Researcher: The surface this nanobody covers is mostly beta strands, with some loops and a touch of helix. It belongs to an organic solvent tolerance-like N-terminal domain-containing protein from unclassified Bdellovibrionales.

The target sequence: MKKLFFIISLLTISTLTLAQTQSVLVDCRPAWGPMGGSIVTLKGDLDLTDLDTGAKQAEGELMVIISDAMDGIILNQTAQFVGQYENIDGKASATVDTTINGVDVVAKINFSDKNLSRLEYKGRSHRMNCAK

The starting nanobody: QVQLQESGGGLVQAGGSLRLSCAVSGSIFIIRLAGWYRQAPGKQREFVASILRAGSTNYRDSVKGRFTISRDNAKNTVYLQMNSLKPEDTAVYYCNAYLSYRWGGNSVERYWGQGTQVTVSS

The two are predicted to dock like this:
């Protein structure tokens, strides 16, 4: 009596994930321009999600502080920011926003270049350094 | 109750134009990140265009220069102007929006519309 041996493979060849999310630390510190400027802190976790639609979304709860010598603390809030991100040649950036007391707060975050990040509030663009 | 209502779809000849609208019911919400997605039969749903509340936009490469996303925050409405339409643009177009309460952004929820058919004939 010949016994046939079956090799049972438990390996599934592929599993497709419809979305992939990774958390990145946002730790934006004050950055000084030639004329000085505001002190900006932006801090928290930002979830970056690659959807199978091709969309690259960003969302997270971020603490934002803006102050300067003239006005003191201008903004000090934690809020949910929502937007999108891109990764071009290994250089990641995100543009996210929120509304605080009816006023838009826009964060343009560059994780690679210390000079390219901005926080926009009440028509002003404040420098910050979000690079690792 | 929150509902996204798309309108403006239809049948159009190649080279023609359509304007899609996506409106939010309910006066206590604001649209934050919003966008348009499309799905042709048998194909994966794909990103078309997006717009942040402050106006920053992003586009799928194949529609850049032909499609324009815009918004009217006073009307809680997002638009997609589609020019120079091609048969390959034929799909169901879906609005997607992140909504928050007008007084604060701590409660953010994502909603899909039901879709509007766009058919571009040769």
């Amino acid at each position: 009596m010949k016994k046939l041996f079956f090799i049972i493979s438990l390996l599934t060849i592929s599993t497709l994930t419809l979305a992939q999310t990774q958390s990145v630390l946002v730790d934006c510190r004050p950055a000084w321009g030639p004329m000085g400027g505001s002190i900006v802190t932006l801090k928290g976790d930002l979830d970056l999600t690659d959807l199978d639609t091709g969309a690259k979304q960003a969302e997270g709860e971020l603490m934002v502080i803006i102050s300067d010598a003239m006005d003191g603390i201008i903004l000090n809030q934690t809020a949910q920011f929502v937007g999108q991100y891109e990764n071009i040649d290994g250089k990641a950036s995100a543009t996210v926003d929120t509304t605080i007391n009816g006023v838009d707060v826009v964060a343009k975050i560059n994780f690679s270049d210390k000079n390219l990040s901005r926080l926009e509030y009440k028509g002003r663009s404040h420098r910050m350094n979000c690079a690792k | 109750q929150v509902q996204l209502q798309e309108s403006g779809g239809g049948l159009v000849q190649a080279g023609g134009s359509l304007r899609l609208s996506c409106a939010v019911s309910g006066s206590i919400f604001i649209i934050r990140l919003a966008g348009w997605y499309r799905q042709a039969p048998g194909k994966q749903r794909e990103f078309v265009a997006s717009i942040l509340r402050a106006g920053s936009t992003n586009y799928r490469d194949s529609v850049k220069g032909r499609f324009t996303i815009s918004r009217d925050n006073a009307k809680n409405t997002v638009y997609l102007q589609m020019n120079s339409l091609k048969p390959e643009d034929t799909a169901v177009y879906y609005c997607n929006a992140y909504l928050s309460y007008r007084w604060g952004g701590n409660s953010v929820e994502r909603y899909w519309g039901q879709g509007t058919q766009v058919t571009v004939s040769s």

How should I read the comparisons?

Modeller: Every structure and every effect on binding here comes from computation, with no experiment behind it. Each step is compared with the template, meaning the best design so far. Replacements are always in the binder, and residues are numbered sequentially along each chain, without an antibody scheme.

Researcher: Is there any binding penalty from A54D, in CDR2?

Modeller: Yes, a large predicted penalty. Binder A54 only grazes target D97 and V106, and with aspartate there the nanobody has no reliable placement. A plausible cause is repulsion, since the new negative charge would sit beside the target's acidic D97.

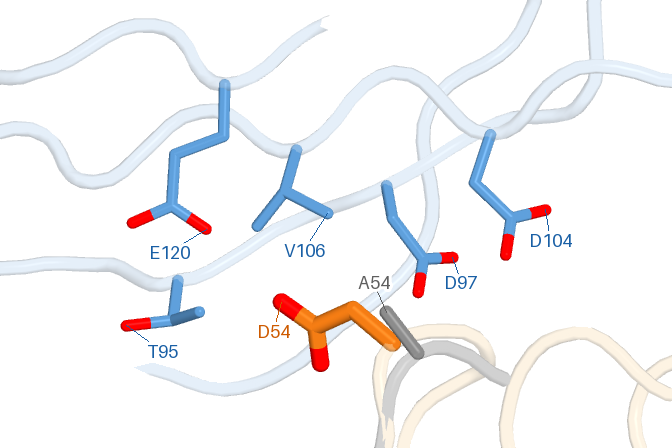
A54D laid onto the template's pose, with the old side chain gray, the new one orange, and target residues including D97, D104 and V106 blue. In every panel, a dashed line is a polar contact in that particular model; the description keeps to bonds found in a majority of the models.

Researcher: Is R32K+G105E an upgrade over the template?

Modeller: No, it's a predicted downgrade. R32, in CDR1, hydrogen-bonds to the target backbone at Q80 and D97 and rests against T98. G105, in CDR3, just brushes target Q80 and T99. The variant's position is uncertain, so this pair alone doesn't show which replacement hurts.

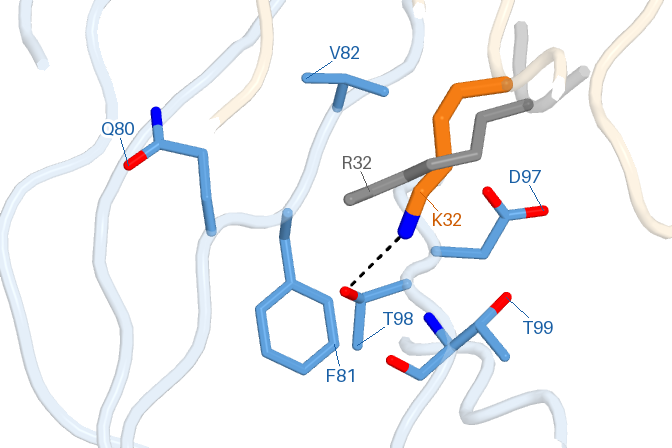
R32K beside target Q80, D97 and T98.

Researcher: Is the L52F+V108E variant a weaker or stronger partner for the target?

Modeller: Much weaker, the prediction suggests. L52 in CDR2 lies against target T95, and V108 in CDR3 against target Q80. No dependable arrangement emerges for the variant. The ring may crowd its site, or the glutamate may be costly to shield from water, but the effects can't be separated.

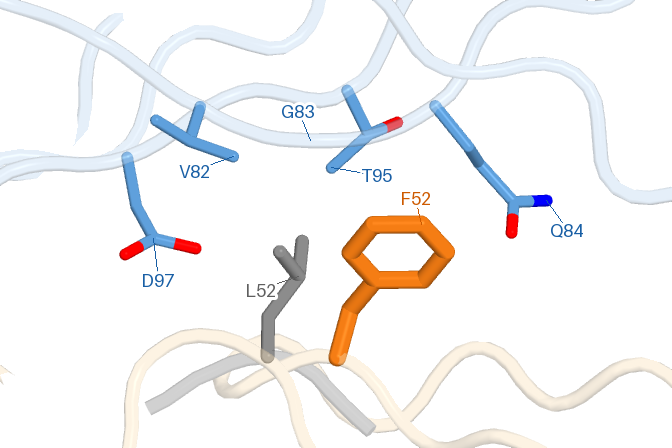
L52F with target G83, Q84, T95 and D97.

Researcher: Is R53Y+T57S, both in CDR2, likely to strengthen binding?

Modeller: No, it's expected to weaken it. Binder R53 forms a salt bridge with target D104, while binder T57 hardly reaches target Q84. Neutral tyrosine cannot keep that bridge, but without a trustworthy structure for the variant, I can't say that this causes the drop.

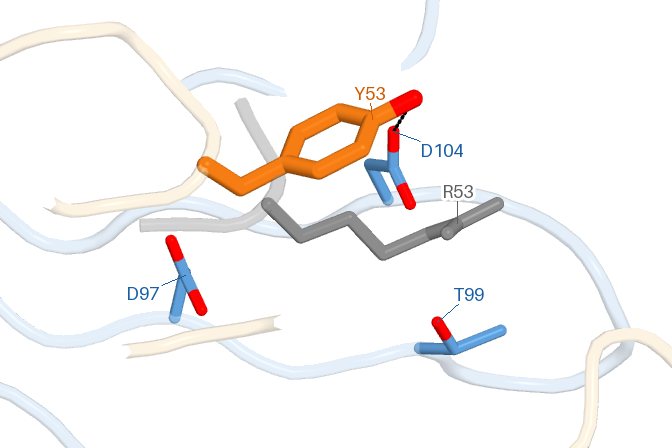
R53Y near target D97, T99 and D104.

Researcher: V108T+R110Q in CDR3: good or bad for binding?

Modeller: Bad; predicted binding drops sharply. Threonine puts a hydroxyl where valine meets target Q80, and glutamine removes the charge of an arginine that skims target L51 and Q57. Losing either nonpolar surface or charge could matter, though the new contacts are unresolved.

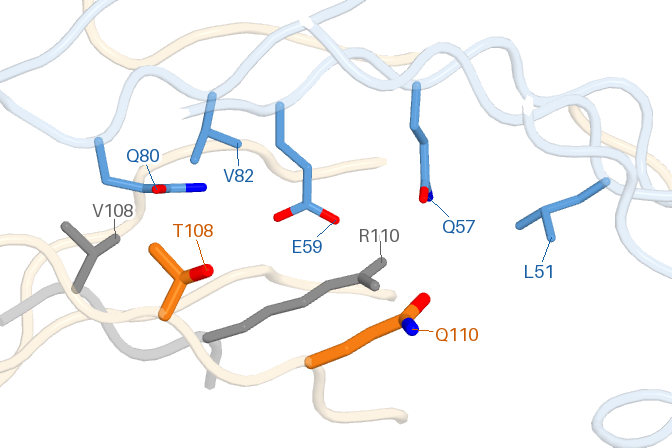
V108T+R110Q with target L51, Q57, Q80 and V82.

Researcher: Does L33N+S56L improve binding?

Modeller: No, it makes modelled binding far worse. L33 in CDR1 sits on target G83, and S56 in CDR2 lightly touches target Q84 and T95. Glycine leaves a strand's backbone exposed, and leucine may cover it better than the polar asparagine. That is an inference, as both replacements arrive together and the variant has no clear fit.

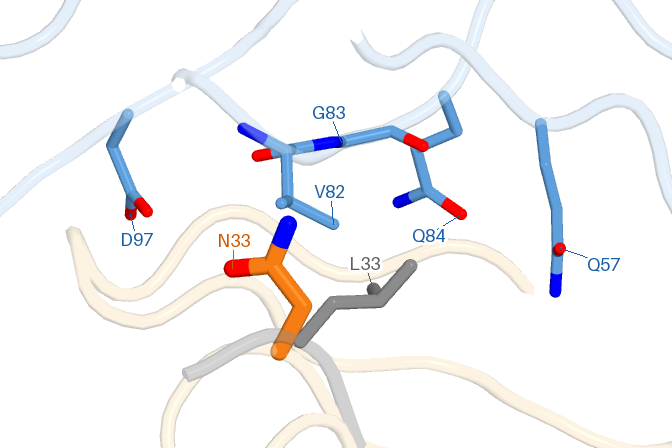
L33N laid onto the template's pose, near target Q57, G83 and Q84.

Researcher: Any binding penalty from R32K alone?

Modeller: Yes, a penalty is predicted, and the nanobody's placement becomes uncertain. Lysine keeps the positive charge, so charge alone seems insufficient. Arginine's flat guanidinium group donates hydrogen bonds in several directions, which probably helps it span the target backbone at Q80 and D97.

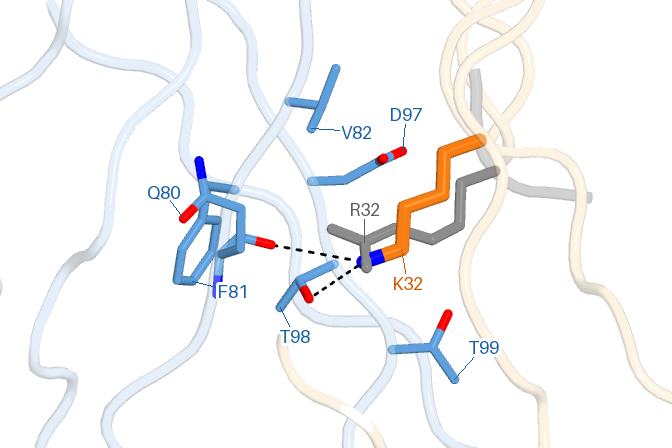
R32K among target Q80, V82, D97 and T98.

Researcher: Is I30H+R110Q an upgrade for binding?

Modeller: No, it's a steep computed downgrade. I30 in CDR1 leans on target T99, where the more polar histidine may fit poorly. Binder R110 has only glancing contact with target L51 and Q57, and the variant can't be placed reliably. R110Q recurs here, but with a companion that could equally be responsible.

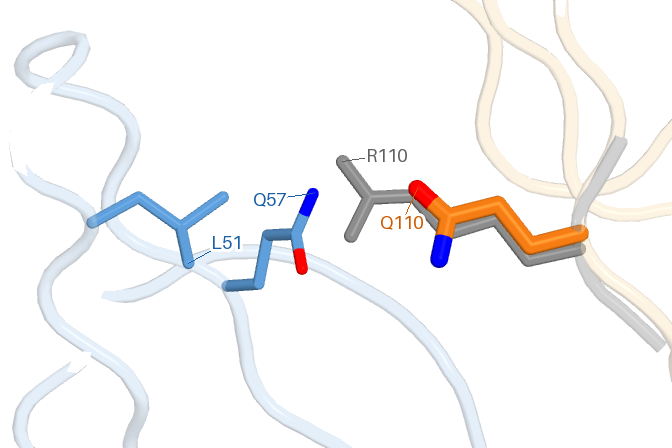
R110Q beside target L51 and Q57.

Researcher: Does N106R, in CDR3, make a weaker or stronger partner?

Modeller: Weaker, by the prediction. The asparagine sits at the fringe of target T78, A79 and Q80, whereas the arginine reaches target E61 and forms a salt bridge. The contacts don't explain the loss, and they show that a new charge pair is no guarantee of a gain.

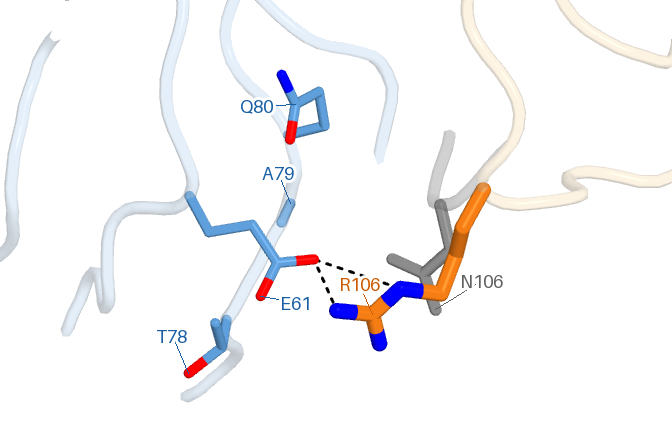
N106R with target E61, T78, A79 and Q80.

Researcher: Is S56L by itself likely to strengthen binding?

Modeller: No, the expectation is weaker binding. The serine makes only faint contact with target Q84 and T95, yet leucine leaves the complex without a well-defined arrangement. This part of CDR2 may have little room for a bulky side chain.

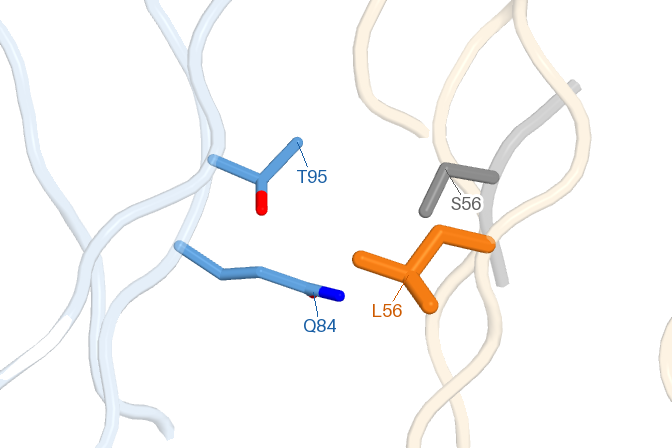
S56L next to target Q84 and T95.

Researcher: And A54P+Y98D, good or bad for binding?

Modeller: Bad; computed affinity falls a long way. Y98 in CDR3 hydrogen-bonds to target Q57 and lies against V82, a combination that the short, charged aspartate is unlikely to reproduce. Proline could also distort CDR2 near target D97. With no settled structure, either explanation remains open.

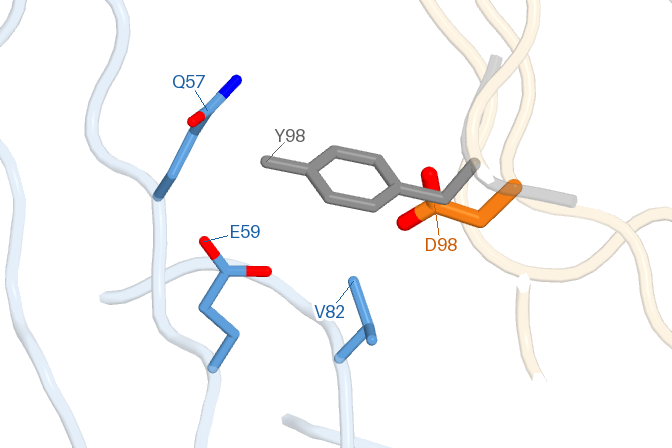
Y98D with target Q57, E59 and V82.

Researcher: Does R32A improve binding to the target?

Modeller: No, predicted binding gets worse, and no convincing placement remains. Alanine's methyl group cannot hydrogen-bond to the target backbone at Q80 and D97, and offers little surface to T98. Together with the lysine result, this suggests a specific need for arginine.

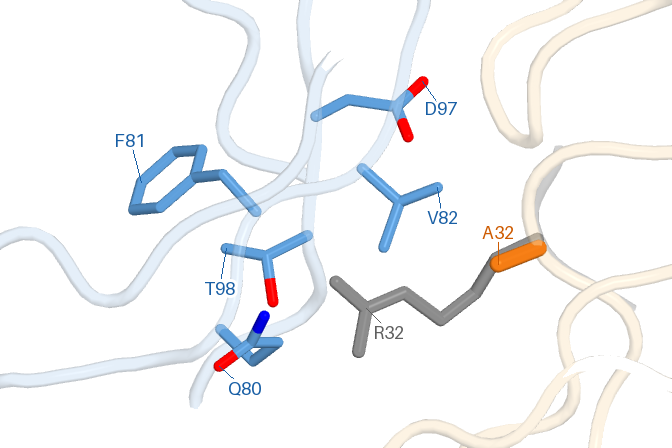
R32A near target Q80, D97 and T98.

Researcher: Any binding penalty from R32K+N106Y?

Modeller: Yes, a heavy one in the prediction. The binder again gives up the arginine that grips the target backbone, and it adds a large ring near target T78, A79 and Q80. R32K alone costs less, so tyrosine seems to add harm, although the structure is too uncertain to show how.

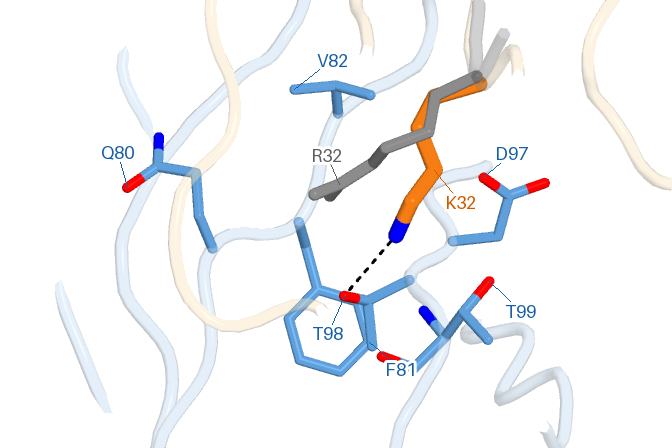
R32K with target Q80, F81, D97 and T99.

Researcher: Is W103Y, in CDR3, an upgrade over the template?

Modeller: Yes, a predicted upgrade, and it becomes the new template. Neither ring has a steady contact with the target. Elsewhere, binder L52 now meets target V96, the backbone of binder A54 hydrogen-bonds to target D97, and binder Y98 settles against target Q57. The salt bridge from binder R53 to target D104 disappears. The effect looks indirect, perhaps through a change in how CDR3 sits.

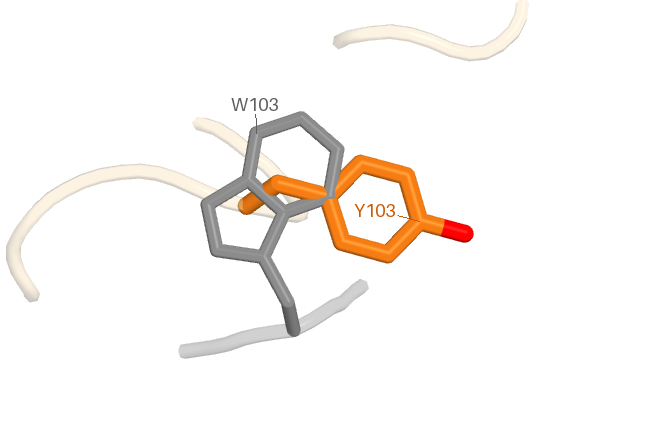
W103Y, with no target residue close enough to be drawn.

Researcher: Is the R53W+V108I variant a weaker or stronger partner?

Modeller: Stronger, as modelled, so both replacements join W103Y in the template. Binder R53 offers a backbone hydrogen bond to target D97; tryptophan instead lies against target D104 and hydrogen-bonds to it. Isoleucine keeps valine's contacts with target Q80 and V82 and extends to F81, plausibly filling that nonpolar patch better.

Binder R32 also trades its bonds to the target backbone at Q80 and D97 for salt bridges with D97 and D104 and a hydrogen bond to T99. Binder R45 loses contact with target T53. Neither replacement can take sole credit.

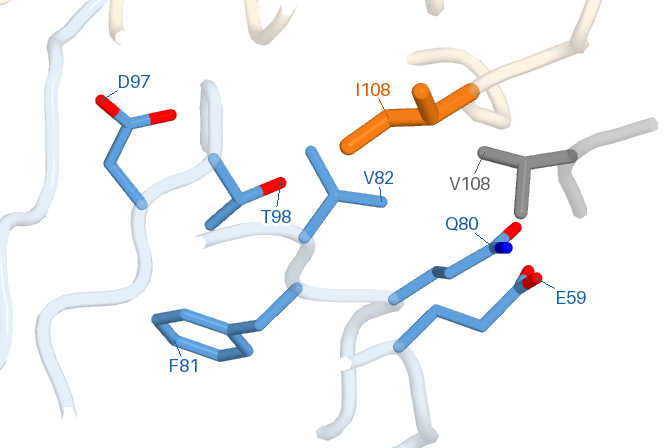
V108I beside target Q80, F81 and V82.

Researcher: Is N58H+I108F likely to strengthen binding?

Modeller: No, it's predicted to weaken it greatly. N58 in CDR2 hydrogen-bonds to the backbone of target K56 and touches Q84; histidine contacts target Q84 and E86 but lacks that bond. Phenylalanine meets the same target residues as isoleucine. Meanwhile, binder Y37 loses its hydrogen bond and packing with target D50, and binder Y98 its hydrogen bond to target E59. The added bulk may shift the nanobody enough to break those contacts.

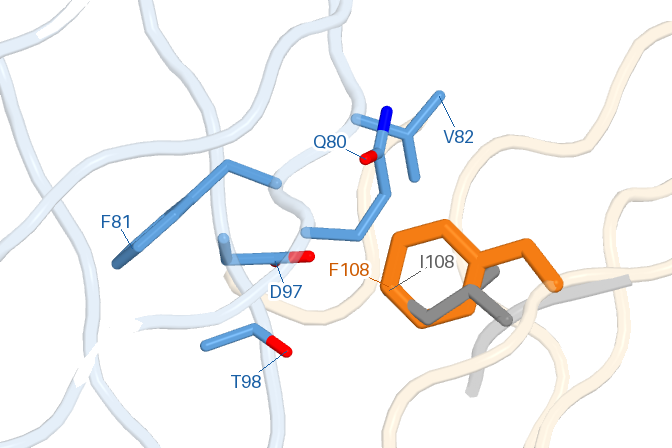
I108F with target Q80, F81, V82 and T98.

Researcher: L33F+N58T: good or bad for binding?

Modeller: Bad; modelled binding drops steeply, leaving no reliable arrangement. In the template, binder L33 nestles against target Q57 and G83, where phenylalanine may be too large. Threonine may be too short to keep binder N58's bond to the backbone of target K56. Either could account for the loss.

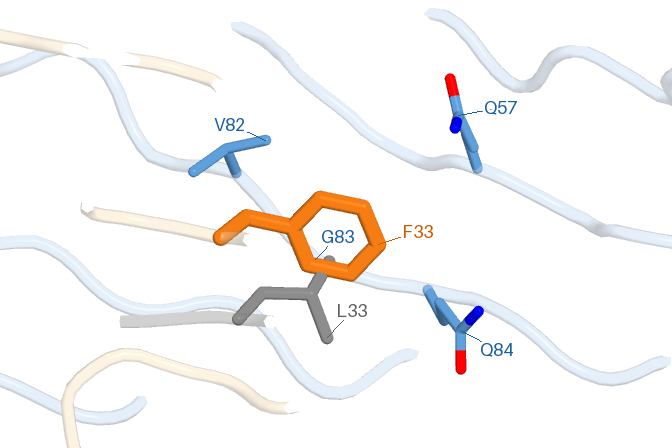
L33F near target Q57, V82, G83 and Q84.

Researcher: Does L52N+S56G improve binding?

Modeller: Yes, predicted binding improves, and both are kept. Binder L52 rests on target G83, T95 and D97, while asparagine lies against target Q84 and hydrogen-bonds to it, a natural pairing for amides. Glycine gives up serine's side-chain bond to target Q84 but retains the backbone one.

Binder R32 and W53 gain packing against target D97, and binder L33 against target Q84, although W53 loses its hydrogen bond to target D104. The smaller residues may let CDR2 sit closer, but their separate contributions are unknown.

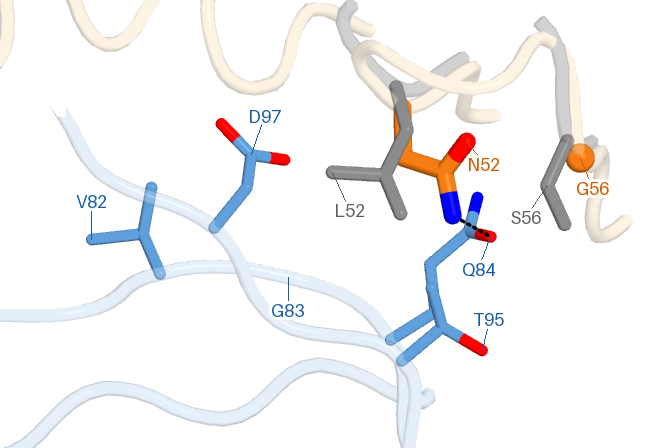
L52N+S56G with target G83, Q84, T95 and D97.

Researcher: Which design comes out best overall?

Modeller: The one carrying L52N+R53W+S56G+W103Y+V108I. It is predicted to bind far better than the starting nanobody, and its interface is modelled with confidence.

Its sequence: QVQLQESGGGLVQAGGSLRLSCAVSGSIFIIRLAGWYRQAPGKQREFVASINWAGGTNYRDSVKGRFTISRDNAKNTVYLQMNSLKPEDTAVYYCNAYLSYRYGGNSIERYWGQGTQVTVSS

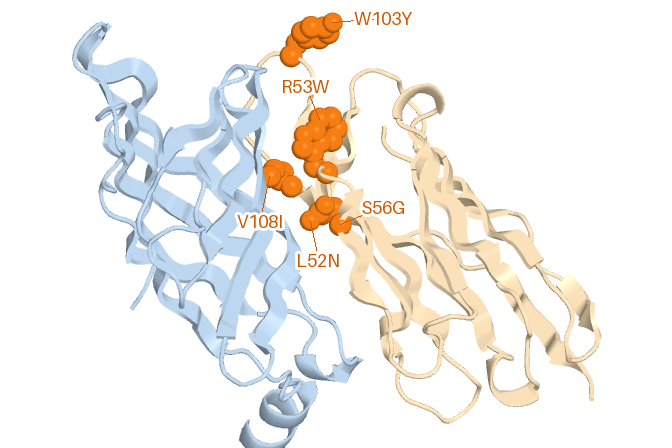
The whole final complex, with the target pale blue, the binder pale orange and the side chains that differ from the start as orange spheres.

Researcher: So what does this target want from a binder?

Modeller: The predictions favor arginine at binder position 32, pairing with the target's acidic D97 and D104, with binder W53 lying against the same patch. Target Q84 suits small hydrogen-bonding partners, supplied by binder S50, N52 and the backbone of G56. Medium-sized aliphatic side chains cover the strands: binder L33 over target G83, and binder I108 over target Q80 and V82.

Binder Y37 and Y98 combine packing with hydrogen bonds around target D50, Q57 and E59. Framework F47 covers target T53 to A55, binder N58 bonds to the backbone of target K56, and binder R110 pairs with target D50. Away from direct contact, tyrosine is favored over tryptophan at binder position 103.

The clearest things to avoid in the binder are aspartate at 54, lysine or alanine at 32, leucine at 56 and arginine at 106. More tentatively, because they appear only in pairs, the predictions also disfavor phenylalanine at 33, 52 or 108, polar side chains at 33 or 108, and replacing N58 or Y98.